Reading the interface of a minibinder against a LytTR domain

The surface this binder covers is a patch of beta sheet, one exposed strand edge and the neighbouring loops, with hydrophobic side chains set among charged ones. It belongs to an HTH LytTR-type domain-containing protein from Chitinophaga, and the target sequence may be just one domain of that protein.

Target: MLKLASFYTSWEGQSTRIALEELMFVEIMEDSCVLHLEDSRVMSDNGAEKIMSYLPEDSFLRVRHKYMINLKYVTDINEDYVYVGTIRIALRSRVQRMN

Starting binder, 94 residues: MAEEELEVRVGGRTYRVRLRAERDEDGDIVLEVLAPSLEAIFRVLDALFPNKRTILDPDADLRRGDEGWRSRTFYVEADEDPEELLRLLRELLR

Computed backbone of the complex, before any changes:
């Protein structure tokens, strides 16, 4: 029987349990990660390498070195975007600067 | 370009957040959020979710500004003009 997969992460000394089935995608920042769940964001001061060590490689897609997307939540992919619910992650740069 | 400054509450803390919004040539609103913490920036995303489709681009969240401040840009699919979007966010963020 497959055990329910989860891991613990920390933010500012607080420990939070993350169930992999609830994790839509991970966003990698300079010194932290943001764990995107459907209705919430959980901050993590763990590095990307540690967070990625918890993620099954056959279940998560790495995008542009910044996102690890749970394939369970992907609703569509085309050459420009990966669709994760109401969020789209750009496969190509859309950088526009506001002055 | 529309601009607003408002207070965002996260976990008992209050942060001053600056919002800048401008419609781009693709018809999306480019929303730049400047705040002293990532928690405050992502609280703004929570206010948009699930009512607005957003686009995340890693190159668009380059850090800007002074020490300790962070910037994140979101692309928002919105029929509202930029000022109306910022008014909506003010209401959603209280």
């Amino acid at each position: 029987m497959l055990k329910l997969a989860s891991f613990y992460t920390s933010w500012e000394g607080q420990s939070t349990r993350i169930a992999l089935e609830e994790l839509m995608f991970v966003e990698i920042m300079e010194d932290s990660c943001v764990l995107h769940l459907e209705d919430s964001r959980v901050m993590s001061d763990n590095g990307a390498e540690k967070i990625m060590s918890y993620l099954p490689e056959d279940s998560f897609l790495r995008v542009r070195h910044k996102y690890m997307i749970n394939l369970k939540y992907v609703t569509d992919i085309n050459e420009d975007y990966v669709y994760v619910g109401t969020i789209r992650i750009a496969l190509r740069s859309r950088v526009q600067r506001m002055n | 370009m529309a601009e607003e400054e408002l207070e965002v509450r996260v976990g008992g803390r209050t942060y001053r957040v600056r919002l800048r919004a401008e419609r781009d040539e693709d018809g999306d609103i480019v929303l730049e959020v400047l705040a002293p913490s990532l928690e405050a920036i992502f609280r703004v995303l929570d206010a948009l979710f699930p009512n607005k489709r957003t686009i995340l681009d890693p190159d668009a969240d380059l850090r800007r500004g002074d020490e300790g401040w962070r910037s994140r840009t979101f692309y928002v699919e919105a029929d509202e003009d930029p000022e109306e979007l910022l008014r909506l966010l003010r209401e959603l963020l209280r």

All the structures and outcomes here reflect how a structure prediction model sees the interface, and none is a lab measurement.

At the start, the binder's first helix lies across the sheet, while its fourth strand pairs with the target's edge around Thr86 to Ala90. Each mutant is made from, and compared with, the best design so far, which I call the parent. Edits always refer to binder residues.

Arg72Leu scores far below the parent. Arg72, on the binder's sixth strand, forms a salt bridge with target Glu27, and with leucine there the model cannot place the binder with any confidence. Leucine has neither the charge nor the reach of arginine, so the likely problem is an acid left without its partner.

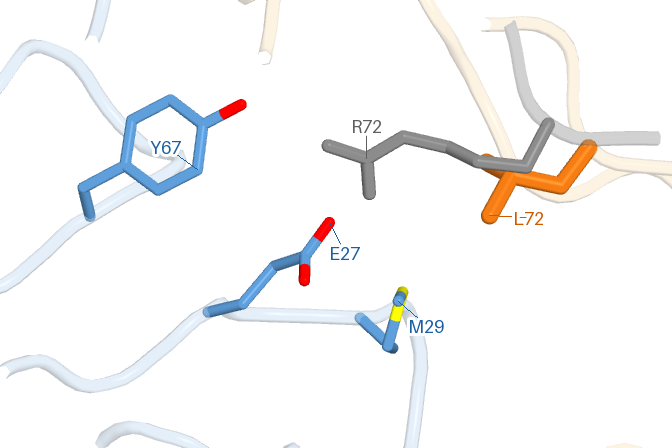
Arg72Leu near target Glu27, Met29 and Tyr67, with the old side chain in gray, the new one in orange and target residues in blue. Throughout, dashed lines are the polar contacts of just the one model drawn; the text counts only contacts that most of the models share.

With Phe49His/Thr54Ile, the modelled interaction gets stronger. On the helix, His49 keeps the contact phenylalanine had with target Ile87 and adds a hydrogen bond to target Thr86. On the fourth strand, Ile54 makes the same backbone hydrogen bonds to target Thr86 and Arg88 as threonine did, and its branched side chain suits a strand. Binder Arg64 also picks up a salt bridge with target Asp31. Neither edit can be credited alone, and both go into the new parent.

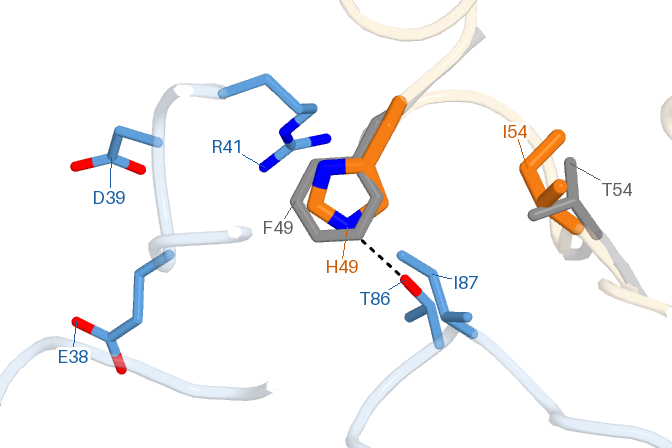
Phe49His/Thr54Ile with target Arg41, Thr86 and Ile87 among the surrounding residues.

Lys52Tyr scores about level with the parent. This loop lysine has no consistent target contact, and tyrosine only grazes target Thr86, so the position seems peripheral. The bridge from binder Arg64 to target Asp31 disappears at no evident cost. Lys52 stays.

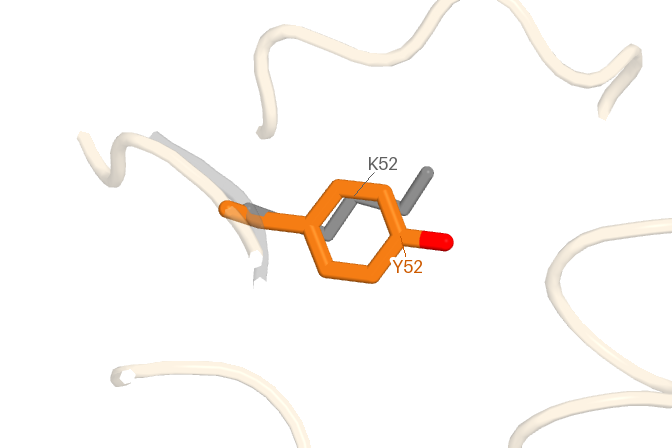
Lys52Tyr, with no target residue close enough to be drawn.

The modelled interaction weakens with Leu38Pro/Leu56Ser. Helix residue Leu38 rests against target Trp11 in this parent, whereas proline just brushes target Met43. On the fourth strand, Ser56 keeps the backbone bonds to target Arg88 and Ala90 but gives up leucine's contacts with target Phe25, Tyr67 and Ile87. A small polar side chain would leave that hydrophobic patch poorly covered, though the proline may share the blame. Both edits are dropped.

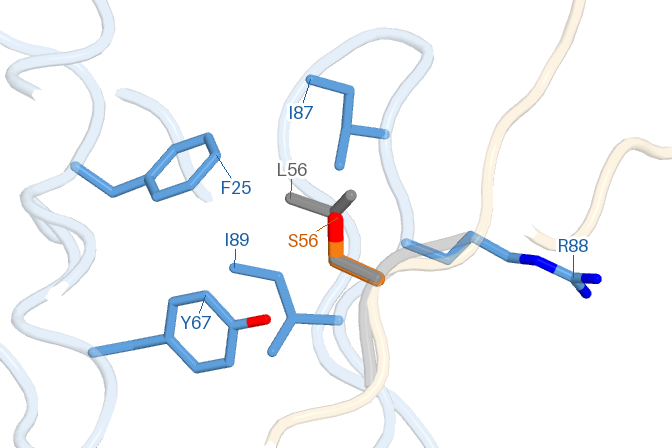
The Leu56Ser edit beside target Phe25, Tyr67 and Ile87.

Asp46Trp falls far below the parent. Asp46 forms a salt bridge from the helix to target Arg41, and the tryptophan version yields no reliable binding pose. Lost charge pairing and added bulk are both plausible causes, and this mutant cannot separate them.

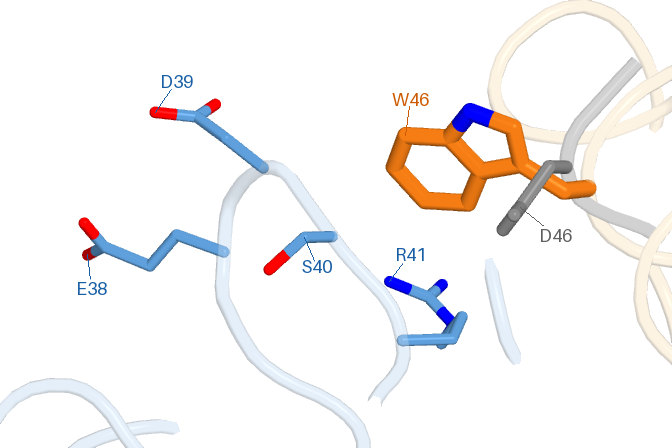
Asp46Trp next to target Glu38, Asp39, Ser40 and Arg41.

For Leu45Ala/Asp57Arg, the modelled interaction is weaker. Alanine loses the contact that Leu45 makes from the helix to target Arg41. In the loop after the fourth strand, Asp57 pairs with target Arg64 and hydrogen bonds to the backbone of target Arg94 and Val95. Arginine trades these for bonds to target Tyr67 and Tyr81, and brings a positive charge close to target Arg94. Repulsion, the thinner helix contact or both could account for the drop, and the parent stands.

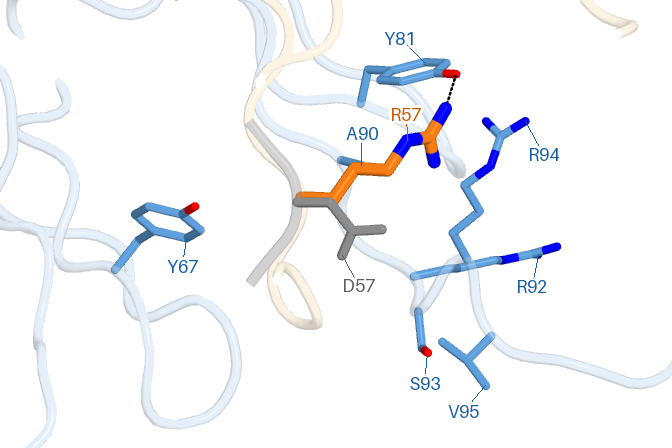
The Asp57Arg edit among target Tyr67, Tyr81, Ala90 and Arg94.

Phe42Tyr/Arg72Lys scores above the parent. Phe42 sits on the helix against target Met29, Val34, His36, Arg41 and Met43. Tyrosine keeps all of these and also reaches target Glu27 with a hydrogen bond. Lys72 preserves the salt bridge to that same glutamate, though arginine's hydrogen bond to target Tyr67 is gone. The added hydroxyl is an appealing explanation, but the edits arrive together, and both are carried forward.

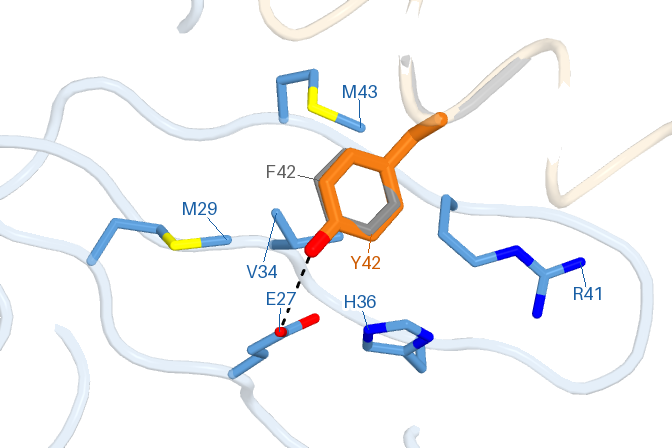
The Phe42Tyr edit with target Glu27, Met29, Val34, His36, Arg41 and Met43.

Arg70Glu leaves the modelled interaction essentially unchanged. Arg70, on the sixth strand, has only a marginal contact with target Asp31, and glutamate has no stable one. Even a charge reversal seems to matter little this far out. The parent keeps its arginine.

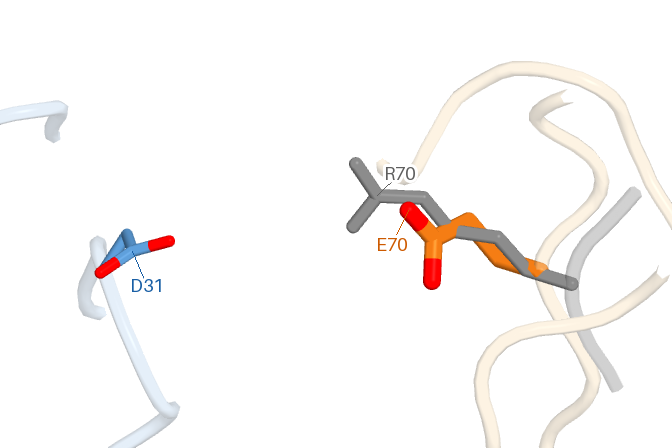
Arg70Glu near target Asp31.

Tyr42Glu scores below the parent. Of the ring's broad footprint, glutamate retains only target Val34 and Met43, and it replaces the hydrogen bond to target Glu27 with two negative charges close together. The site appears to prefer an uncharged ring, so tyrosine remains.

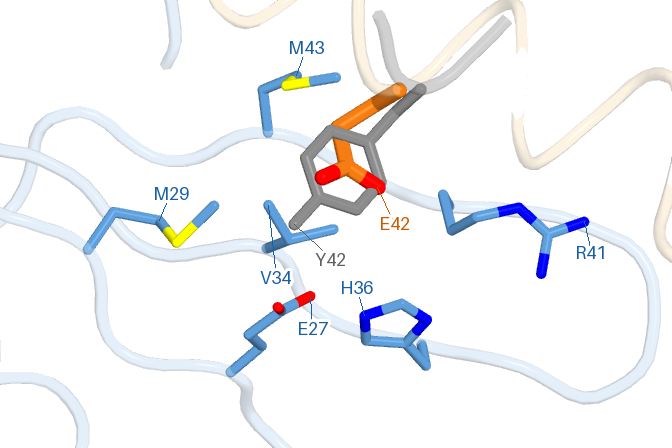
Tyr42Glu facing target Glu27, Val34, His36 and Met43.

With Tyr75Phe, the modelled interaction holds about steady. Either ring lies against target Arg94 from the sixth strand, suggesting that the hydroxyl adds little here. Small gains elsewhere, including the return of binder Arg64's bridge to target Asp31, bring no clear benefit, and the edit is not kept.

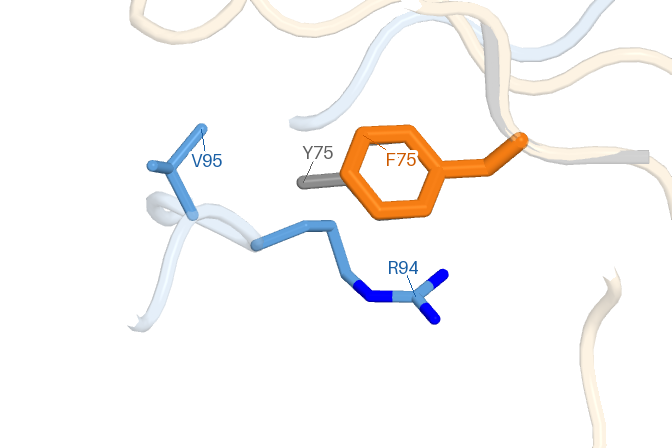
Tyr75Phe beside target Arg94 and Val95.

Tyr42Trp/Tyr75Gln makes the modelled interaction much weaker. Trp42 covers most of the same target residues as tyrosine but loses the Met29 contact and the hydrogen bond to Glu27. Gln75 still touches target Arg94 and even hydrogen bonds to it, while binder Asp24 loses its salt bridge to that arginine. The contacts do not fully explain so large a fall. An oversized ring at 42 or a missing ring at 75 could be responsible, and neither edit is retained.

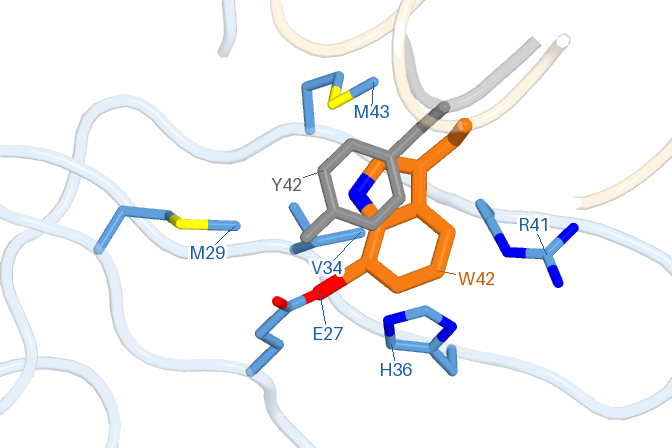
The Tyr42Trp edit against target Glu27, Met29, Val34, His36, Arg41 and Met43.

Arg13Met/Ala60Phe comes in below the parent. Methionine removes the salt bridge from the binder's second strand to target Glu12. In the loop, Phe60 leans on target Val95, which alanine hardly reaches. The extra hydrophobic contact may fail to repay the lost charge pair, or the ring may itself fit awkwardly. The parent is unchanged.

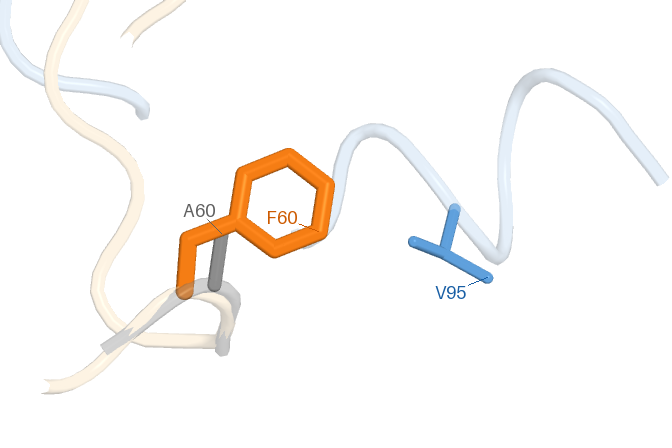
The Ala60Phe edit next to target Val95.

His49Ile strengthens the modelled interaction. Isoleucine stays against target Ile87 but gives up histidine's hydrogen bond to target Thr86, and binder Asp57 gains a contact with target Arg94. An aliphatic side chain may simply fit Ile87 better, although the contacts alone do not show why. Evidently the hydrogen bond is dispensable, and Ile49 joins the parent.

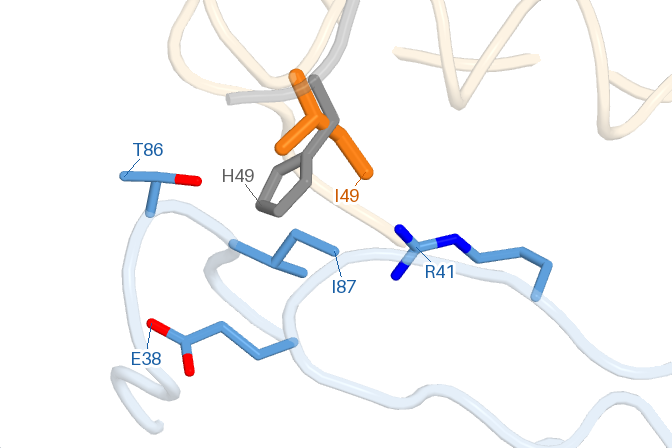
His49Ile near target Glu38, Arg41, Thr86 and Ile87.

Leu45Phe/Leu56Tyr scores below that parent. Leu45 only skims target His36 and Arg41, while phenylalanine settles against both and reaches target Ile87. Tyr56 keeps leucine's contacts and backbone bonds and extends to target Glu27 and Ile89. Meanwhile binder Tyr42 loses its close packing with target Glu27, and binder Asp57 loses target Arg64 and Ala90. Both new rings touch more of the target, yet they may crowd the interface. The pair is set aside.

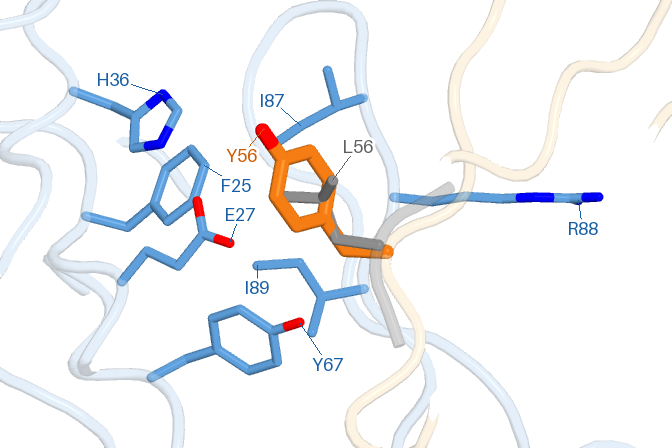
The Leu56Tyr edit among target Phe25, Glu27, Tyr67, Ile87 and Ile89.

Asp59Thr makes no real difference to the modelled interaction. The loop aspartate has a salt bridge to target Arg64, a hydrogen bond to target Ser93 and a contact with target Val95. Threonine hydrogen bonds to Arg64 and still touches Ser93, so a small neutral polar residue seems adequate. Asp59 stays.

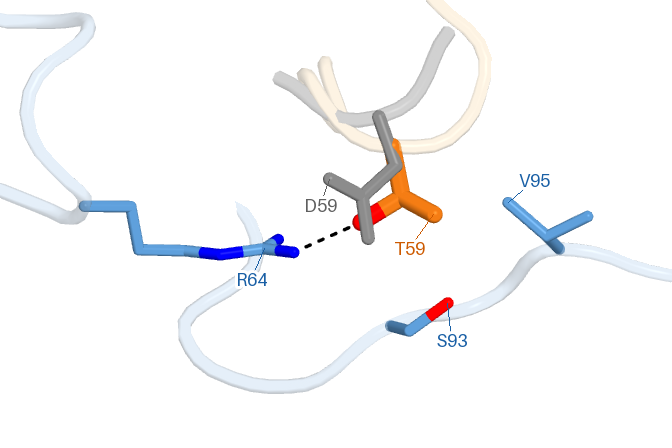
Asp59Thr with target Arg64, Ser93 and Val95.

Pro58Val scores on a par with the parent. Proline, in the same loop, nestles against target Arg64, Lys66 and Tyr67, and valine keeps the first two. A compact nonpolar side chain appears sufficient, but the edit earns no place in the parent.

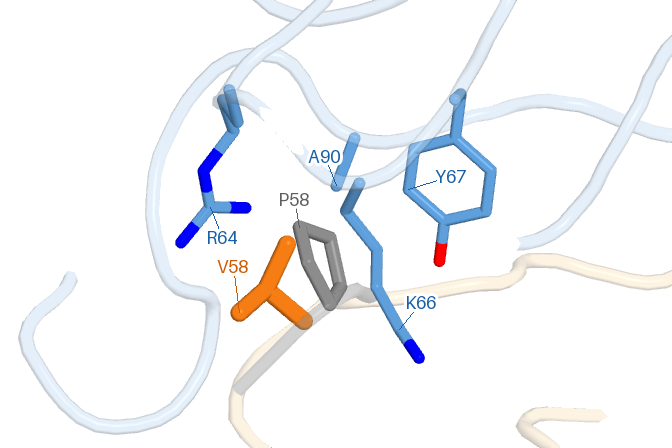
Pro58Val beside target Arg64, Lys66, Tyr67 and Ala90.

Leu45Phe on its own scores above the parent and is kept. The ring again turns leucine's glancing contacts into solid ones with target His36 and Arg41 and adds target Ile87, probably filling spare room beside the helix. Binder Asp46 also draws against target Arg41, and binder Pro58 against target Ala90. Binder Tyr42 and Asp57 lose the same contacts as in Leu45Phe/Leu56Tyr, so those losses do not explain that mutant's decline. The comparison points to Tyr56, which may be too large or too polar for its site, at least alongside Phe45.

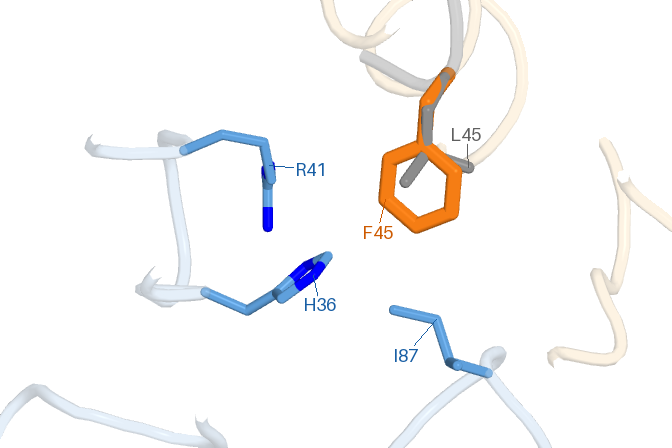
Leu45Phe against target His36, Arg41 and Ile87.

With Lys52Val/Leu56Lys, the modelled interaction gets far weaker. Val52 loses only a faint contact with target Thr86. Lys56, however, loses the hydrophobic contacts with target Phe25, Tyr67 and Ile87 and the backbone bonds to target Arg88 and Ala90, leaving just a light touch on Arg88. Since position 52 tolerated tyrosine, the likelier cause is a charge aimed at a nonpolar patch, though the edits are not separated. Both are discarded.

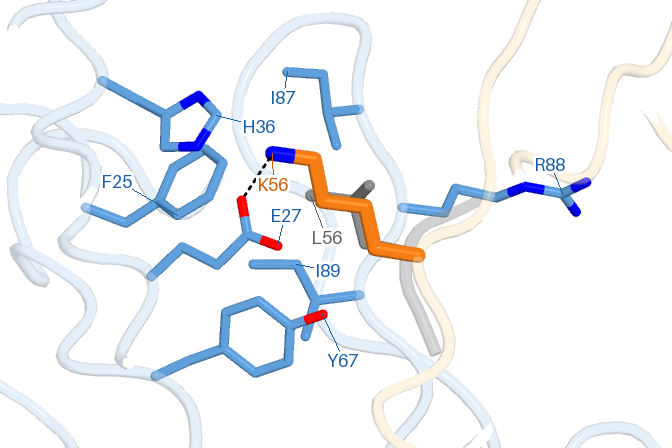
The Leu56Lys edit near target Phe25, Tyr67, Ile87 and Arg88.

The best design overall is therefore the parent that gained Leu45Phe. Relative to the start it carries Phe42Tyr/Leu45Phe/Phe49Ile/Thr54Ile/Arg72Lys. It scores far above the starting binder, and its predicted interface is a confident one.

Final binder: MAEEELEVRVGGRTYRVRLRAERDEDGDIVLEVLAPSLEAIYRVFDALIPNKRIILDPDADLRRGDEGWRSKTFYVEADEDPEELLRLLRELLR

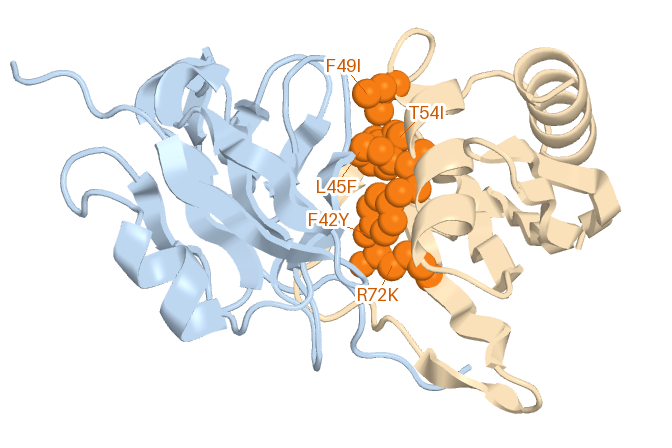
The whole final complex, with the target in pale blue, the binder in pale orange and the side chains that differ from the start as orange spheres.

For this target, the predictions favor a binder that pairs its backbone with the exposed edge, through positions 54 and 56, and covers the adjacent sheet with well-sized side chains. Leucine at 56 suits target Phe25, Tyr67 and Ile87, and every mutant that replaces it scores lower, though each also carries another edit. On the helix, the favored set is tyrosine at 42, reaching target Glu27, phenylalanine at 45 over target His36 and Arg41, and isoleucine at 49 by target Ile87.

Around that core, the predictions favor a positive residue at 72 for target Glu27 and aspartate at 46 for target Arg41. The best design also keeps acids at 24, 26 and 28, along with Asp57 and a ring at 75, around target Arg94. Binder positions 52, 58, 59 and 70 tolerate the single edits tried. The things to avoid are removing the charged partners of target Glu27 or Arg41, placing like charges together, and putting polar or oversized side chains into the core just because they might add contacts.